User: An aspartate on a strand of this Myxococcota MaoC-like domain-containing protein pairs with two arginines of a nanobody.

The target is: MPIPDDFEQESLYAPSQWYVHDVLEIDRDGDRVVALIDTNRIGELVEAQRPWPGHEPHLPGAVAIQVTGTLGNLHALYVLGLKASEGWVGYGTHVRDARFRKMGRIGPPIHATLTATRKRQMQGVWFVNYRFVFEQDGEPVYESEQTAAWRRHPGAAS

The starting nanobody is: QVQLQESGGGLVQAGGSLRLSCAASGITVSTSILAWYRQTPGKQRERIAIIRLSGKINYVDSVKGRFTISRDDAKNTMYLQMNSLIPEDTAVYYCNLVKPSEFSASEFWGRGTQVTVSS

Reply: Every structure and effect here comes from computer prediction of the interface, not measurement. Numbering is sequential, not an antibody scheme. Changed residues are the binder's, and their contact partners are the target's.

User: Glu102 in CDR3 hydrogen-bonds through its backbone to target Thr115. Does aspartate in its place push affinity up or down?

Reply: Down, by prediction, so the starting design remains the current lead. The bond survives, leaving the drop unexplained.

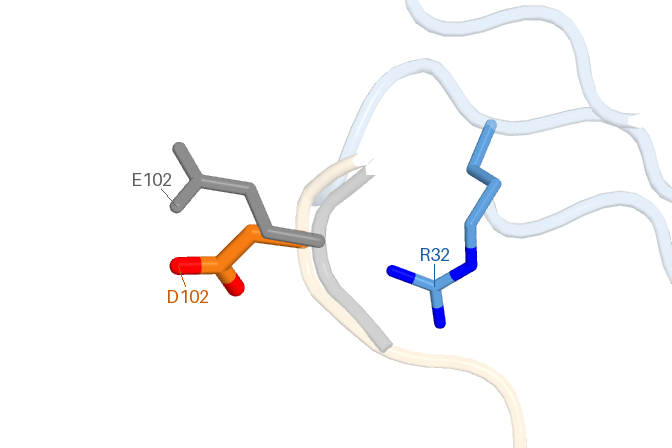
Aspartate in place of Glu102 near target Arg32, with old side chain gray, new orange and target residues blue. Dashes in these pictures mark polar contacts in a single prediction; the text follows the consensus of the predictions, so the two can differ.

User: Phe103 rests against target Thr115 and Arg131. Predict how leucine in its place affects complex formation.

Reply: It is predicted to be disfavoured. Leucine makes a backbone bond to Thr115 but loses the packing, which probably needs a broad ring.

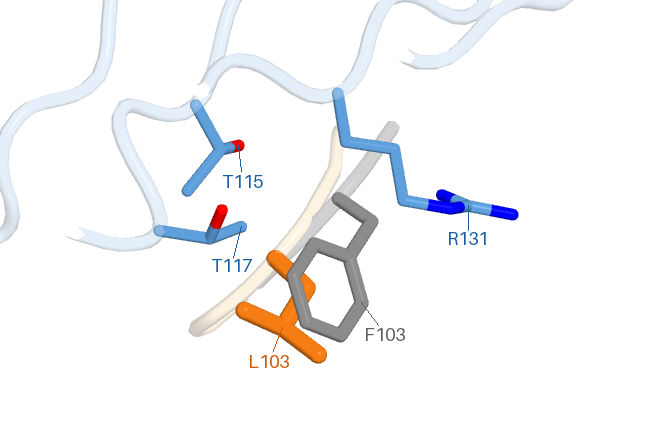
Leucine in place of Phe103, with target Thr115, Thr117 and Arg131.

User: Leu53 contacts target Glu25, Ser106 grazes Glu135, and Glu107 bonds to His111 and Asp137's backbone. Could isoleucine, alanine and aspartate in their respective places boost binding?

Reply: Yes, binding is predicted to improve, and this becomes the current lead. Ile53 and Ala106 hardly touch the target, while Asp107 loses His111 and stays near Asp137. These contacts don't explain the gain, and no change is isolated.

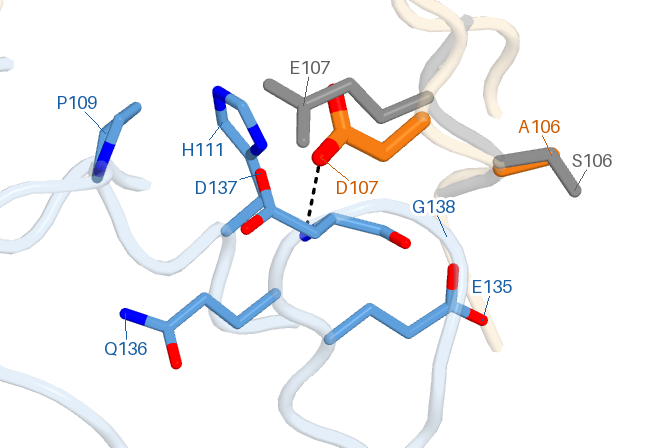
Aspartate in place of Glu107 and alanine in place of Ser106, with target His111, Glu135 and Asp137.

User: Pro100 lies against target Glu25, and Phe103 against Thr115 and Arg131. With aspartate in place of Pro100 and isoleucine in place of Phe103, which way does binding move?

Reply: Steeply downward in the prediction, with no reliable placement of the binder. Repulsion from Glu25 and loss of the aromatic ring could both contribute.

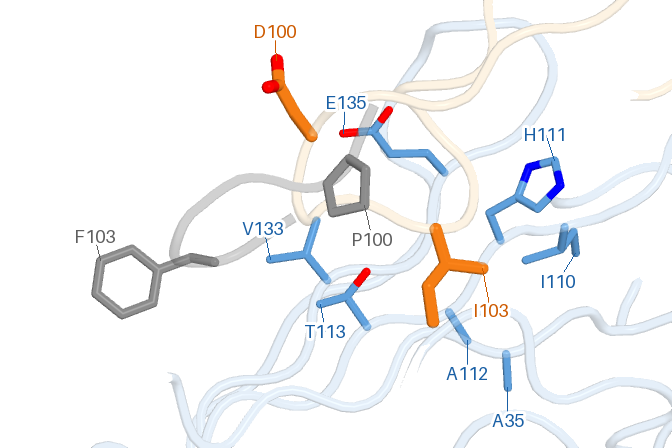
Aspartate in place of Pro100 and isoleucine in place of Phe103, overlaid on the earlier pose, with target His111, Thr113 and Val133.

User: Ser101's backbone bonds to target Arg32. Would glycine in its place raise or lower affinity?

Reply: Neither, the prediction suggests, so serine stays. The bond persists, as it requires no side chain.

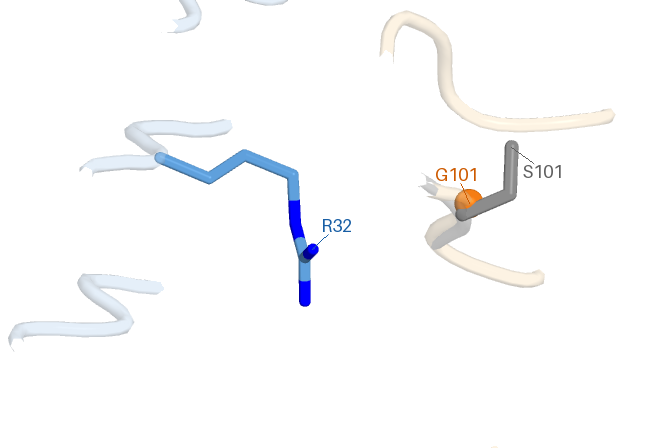
Glycine in place of Ser101, with target Arg32.

User: Asp107 bonds to target Asp137's backbone, close to its negative charge. What does serine in place of Asp107 do to complex formation?

Reply: Formation is predicted to be favoured, and serine is carried forward. It bonds to Glu135 and the backbones of Asp137 and Gly138, while binder Trp109 regains a bond to Asp137. A small neutral hydroxyl probably fits this acidic patch without repulsion.

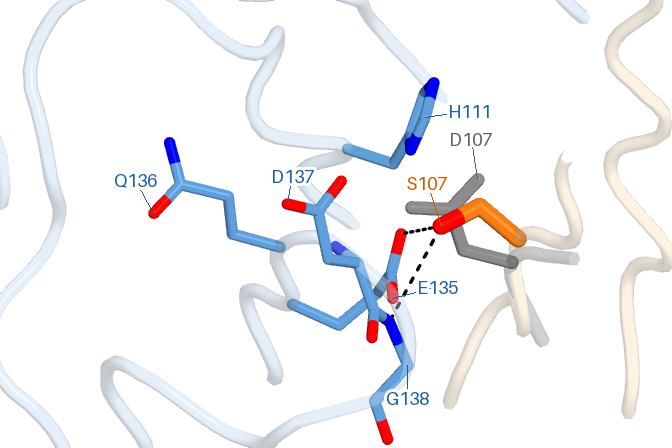
Serine in place of Asp107, with target Glu135, Asp137 and Gly138.

User: Ile53 grazes target Glu25, and Asn58 meets Pro2. Could proline in place of Ile53 and leucine in place of Asn58 strengthen binding?

Reply: No, predicted binding falls. Leu58 still meets Pro2, but Pro53 has no lasting contact and may distort CDR2.

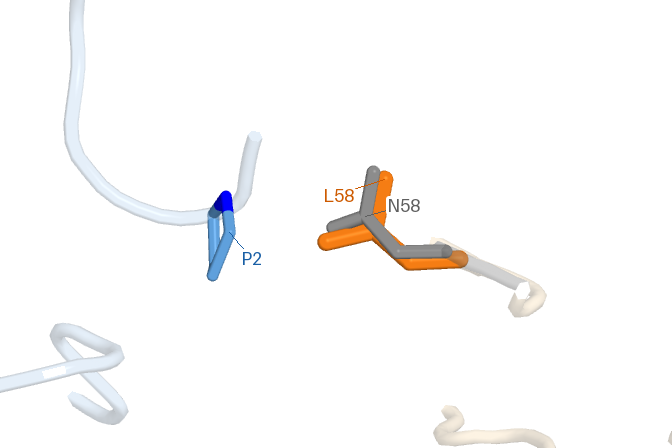
Leucine in place of Asn58, with target Pro2.

User: Arg52 forms a salt bridge with target Asp22 and bonds to Val23's backbone, while Glu102 bonds to Thr115. Where does binding go with lysine in place of Arg52 and arginine in place of Glu102?

Reply: Upward, as modelled, and both join the current lead. Those bonds remain and Lys52 adds packing against Leu24, though binder Asn58 slips from Pro2. Either that packing or the added positive charge on a largely acidic face might help.

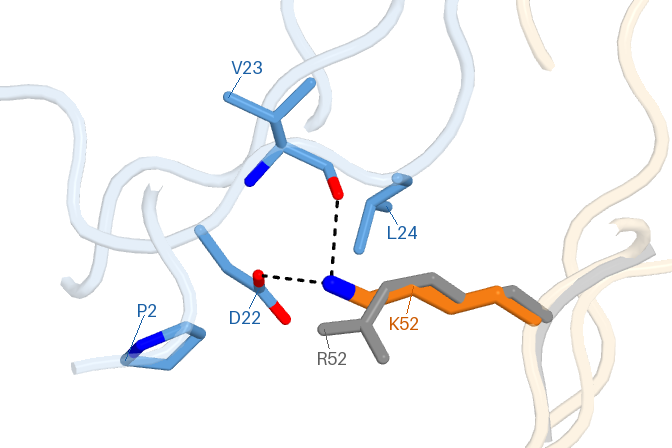
Lysine in place of Arg52, with target Asp22, Val23 and Leu24.

User: Arg102 bonds to target Thr115, Phe103 covers Thr115 and Arg131, and Ser107 bonds to Glu135 and Gly138. Do aspartate, arginine and glutamate in their respective places push affinity up or down?

Reply: Far down, by prediction. Asp102 keeps the backbone bond, but Arg103 sits near Arg131 and Glu107 near Asp137. Like charges probably repel at both spots.

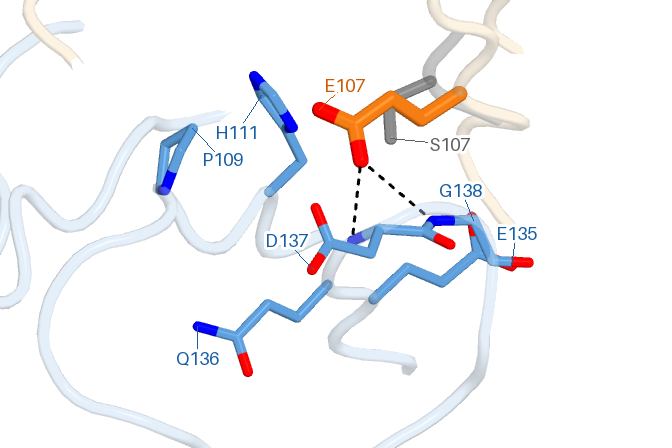
Glutamate in place of Ser107, with target His111, Asp137 and Gly138.

User: Ile50 brushes target Asp22 and Leu24, and Arg102 bonds to Thr115. Predict complex formation with proline in place of Ile50 and threonine in place of Arg102.

Reply: It is predicted to be strongly disfavoured. Thr102 retains the bond, but Pro50 holds no contact and binder Lys52 loses Leu24. Proline may disrupt the strand supporting that lysine.

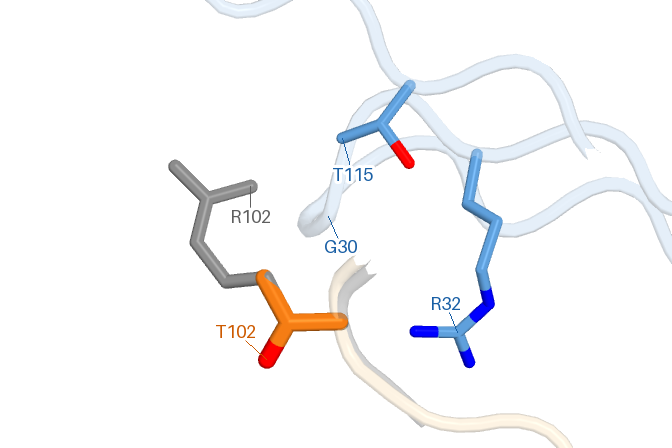
Threonine in place of Arg102, with target Gly30, Arg32 and Thr115.

User: Asn58 skims target Pro2, Pro100 meets Glu25, and Ser107 bonds to Glu135 and Gly138. Could tyrosine in place of both Asn58 and Ser107, with alanine in place of Pro100, boost binding?

Reply: No, it is expected to weaken greatly. Tyr58 reaches Pro2, Ala100 shifts to Arg32, and Tyr107 lies against His111 and Asp137, losing serine's bonds. Binder Tyr37 and Ser104 lose their packing, suggesting that added bulk displaces the binder.

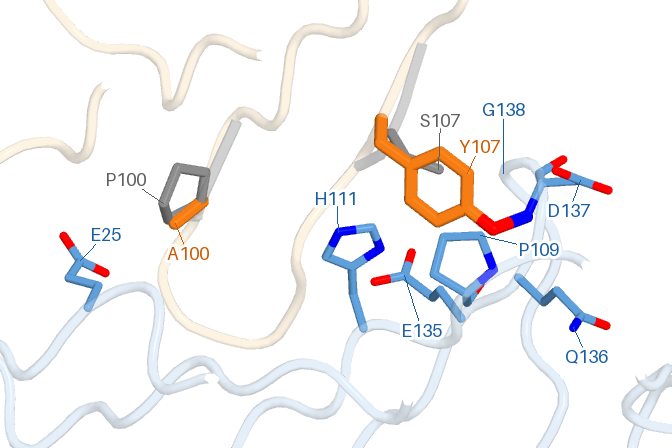
Tyrosine in place of Ser107 and alanine in place of Pro100, with target Glu25, His111 and Asp137.

User: Ile33 contacts target Leu24, Ser104 contacts Val133, and Ala105 skims residues including His111 and Glu135. With valine, glycine and leucine in their respective places, which way does binding move?

Reply: Sharply downward, as computed. Leu105 presses against His111 and Glu135, but Val33 and Gly104 scarcely reach their partners, and binder Ser107 loses Gly138. Those losses probably outweigh the new packing.

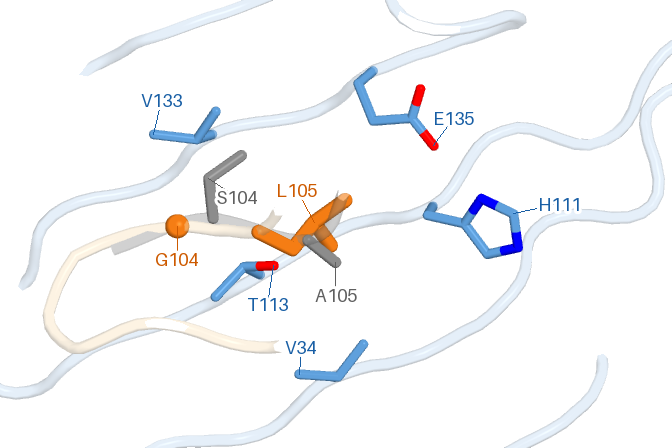
Leucine in place of Ala105 and glycine in place of Ser104, with target His111, Val133 and Glu135.

User: Ile53 grazes target Glu25, Ser101 bonds to Arg32, and Phe103 covers Thr115 and Arg131. Would leucine, histidine and tyrosine in their respective places raise or lower affinity?

Reply: Predicted affinity stays about level, so the current lead stands. These contacts all persist, and binder Arg102 adds a bond to Gly30's backbone. Tyrosine's ring apparently does phenylalanine's job.

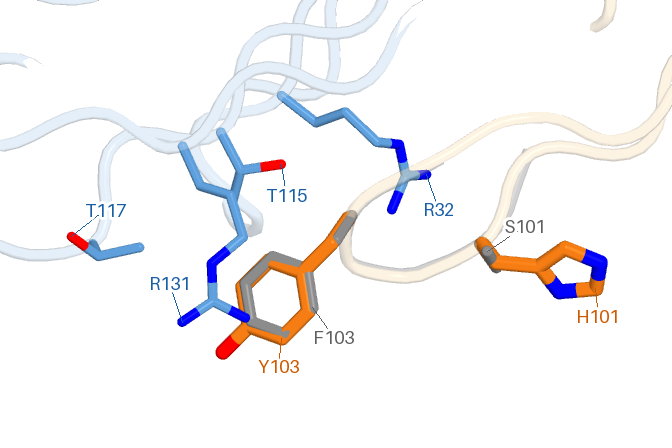
Tyrosine in place of Phe103 and histidine in place of Ser101, with target Arg32, Thr115 and Arg131.

User: Ile33 meets target Leu24, Asn58 skims Pro2, and Phe103 meets Thr115 and Arg131. How does complex formation fare with tyrosine, threonine and leucine in their respective places?

Reply: It is predicted to be disfavoured. Tyr33 adds bonds to Glu25 and Leu24's backbone, Thr58 contacts Pro2, and Leu103 keeps both partners. However, binder Pro100 loses Glu25, and that or the missing ring at 103 may be the cost.

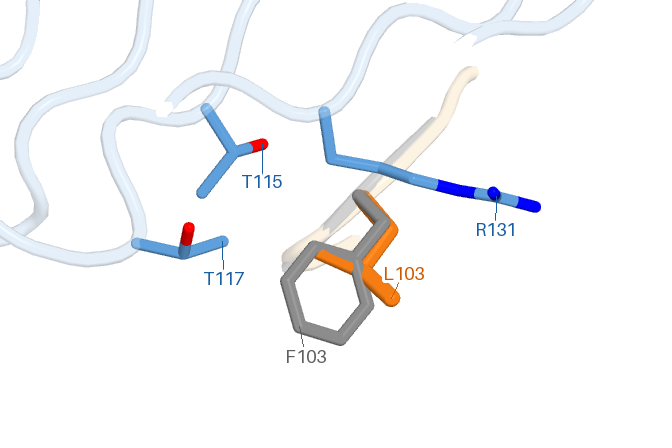
Leucine in place of Phe103, with target Thr115, Thr117 and Arg131.

User: Ile33 rests on target Leu24, and Ser107 bonds to Glu135 and Gly138. Could glutamine in place of Ile33 and asparagine in place of Ser107 improve binding?

Reply: No, predicted binding drops steeply, and this candidate has no dependable bound arrangement. Glutamine may suit nonpolar Leu24 poorly, or asparagine may crowd serine's niche.

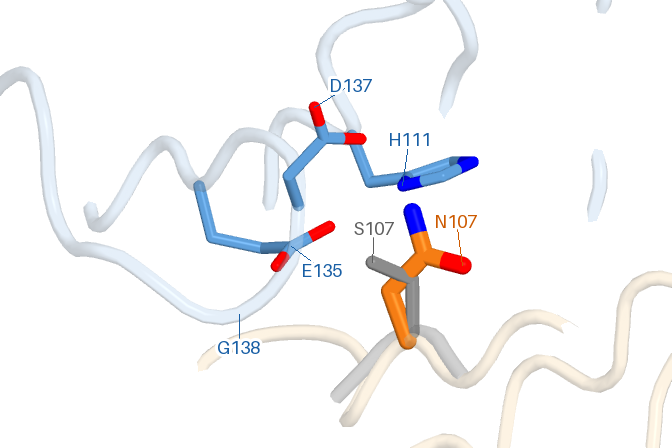
Asparagine in place of Ser107, overlaid on the earlier pose, with target Glu135, Asp137 and Gly138.

User: Lys52 engages target Asp22, Val23 and Leu24, while Phe103 covers Thr115 and Arg131. Where does binding go with asparagine in place of Lys52 and leucine in place of Phe103?

Reply: Far downward, as modelled. Leu103 keeps its partners, but Asn52 touches only Met1. The lost salt bridge probably matters, though leucine alone was also unfavourable earlier.

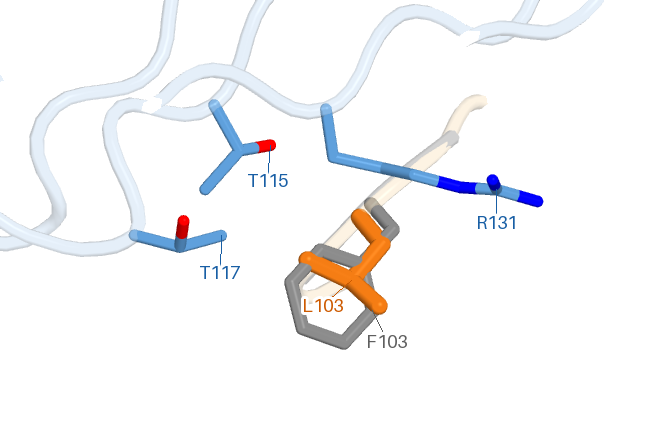
Leucine in place of Phe103, with target Thr115, Thr117 and Arg131.

User: Which candidate comes out best overall?

Reply: The one carrying Lys52, Ile53, Arg102, Ala106 and Ser107. Its interface is confidently modelled, and it is predicted to bind far better than the start.

Its sequence is: QVQLQESGGGLVQAGGSLRLSCAASGITVSTSILAWYRQTPGKQRERIAIIKISGKINYVDSVKGRFTISRDDAKNTMYLQMNSLIPEDTAVYYCNLVKPSRFSAASFWGRGTQVTVSS

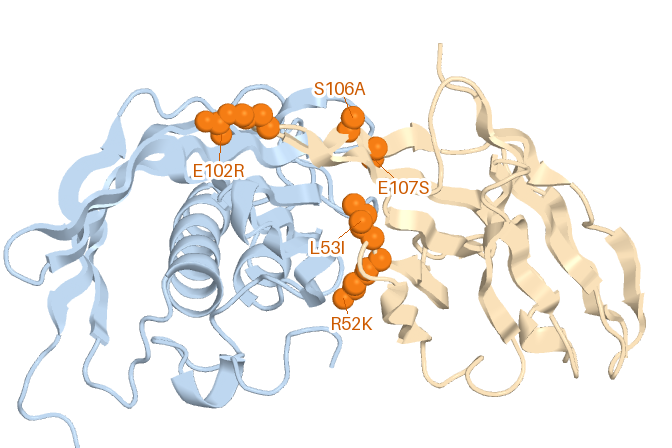
The whole final complex, target pale blue and binder pale orange, with side chains that differ from the start as orange spheres.

User: What does this target want from a binder?

Reply: The predictions favour positive side chains at binder positions 47 and 52 for target Asp22, an aromatic ring at 103 across Thr115 and Arg131, and a small neutral hydroxyl at 107 beside Glu135 and Asp137. Single changes support the choices at 103 and 107; the rest is inferred from contacts and combined changes.

They also favour keeping binder Ile33 on target Leu24, Pro100 on Glu25, Ser104 on Val133, and framework Tyr37 and Trp109 on Pro109. Positions 101 and 102 bond through their backbones, although only 101 appears indifferent to its side chain.

They argue against acid or bulk at 107, aspartate at 102, positive or aliphatic side chains at 103, and proline at 50 or 53. Extra contacts tend not to pay when they displace existing ones.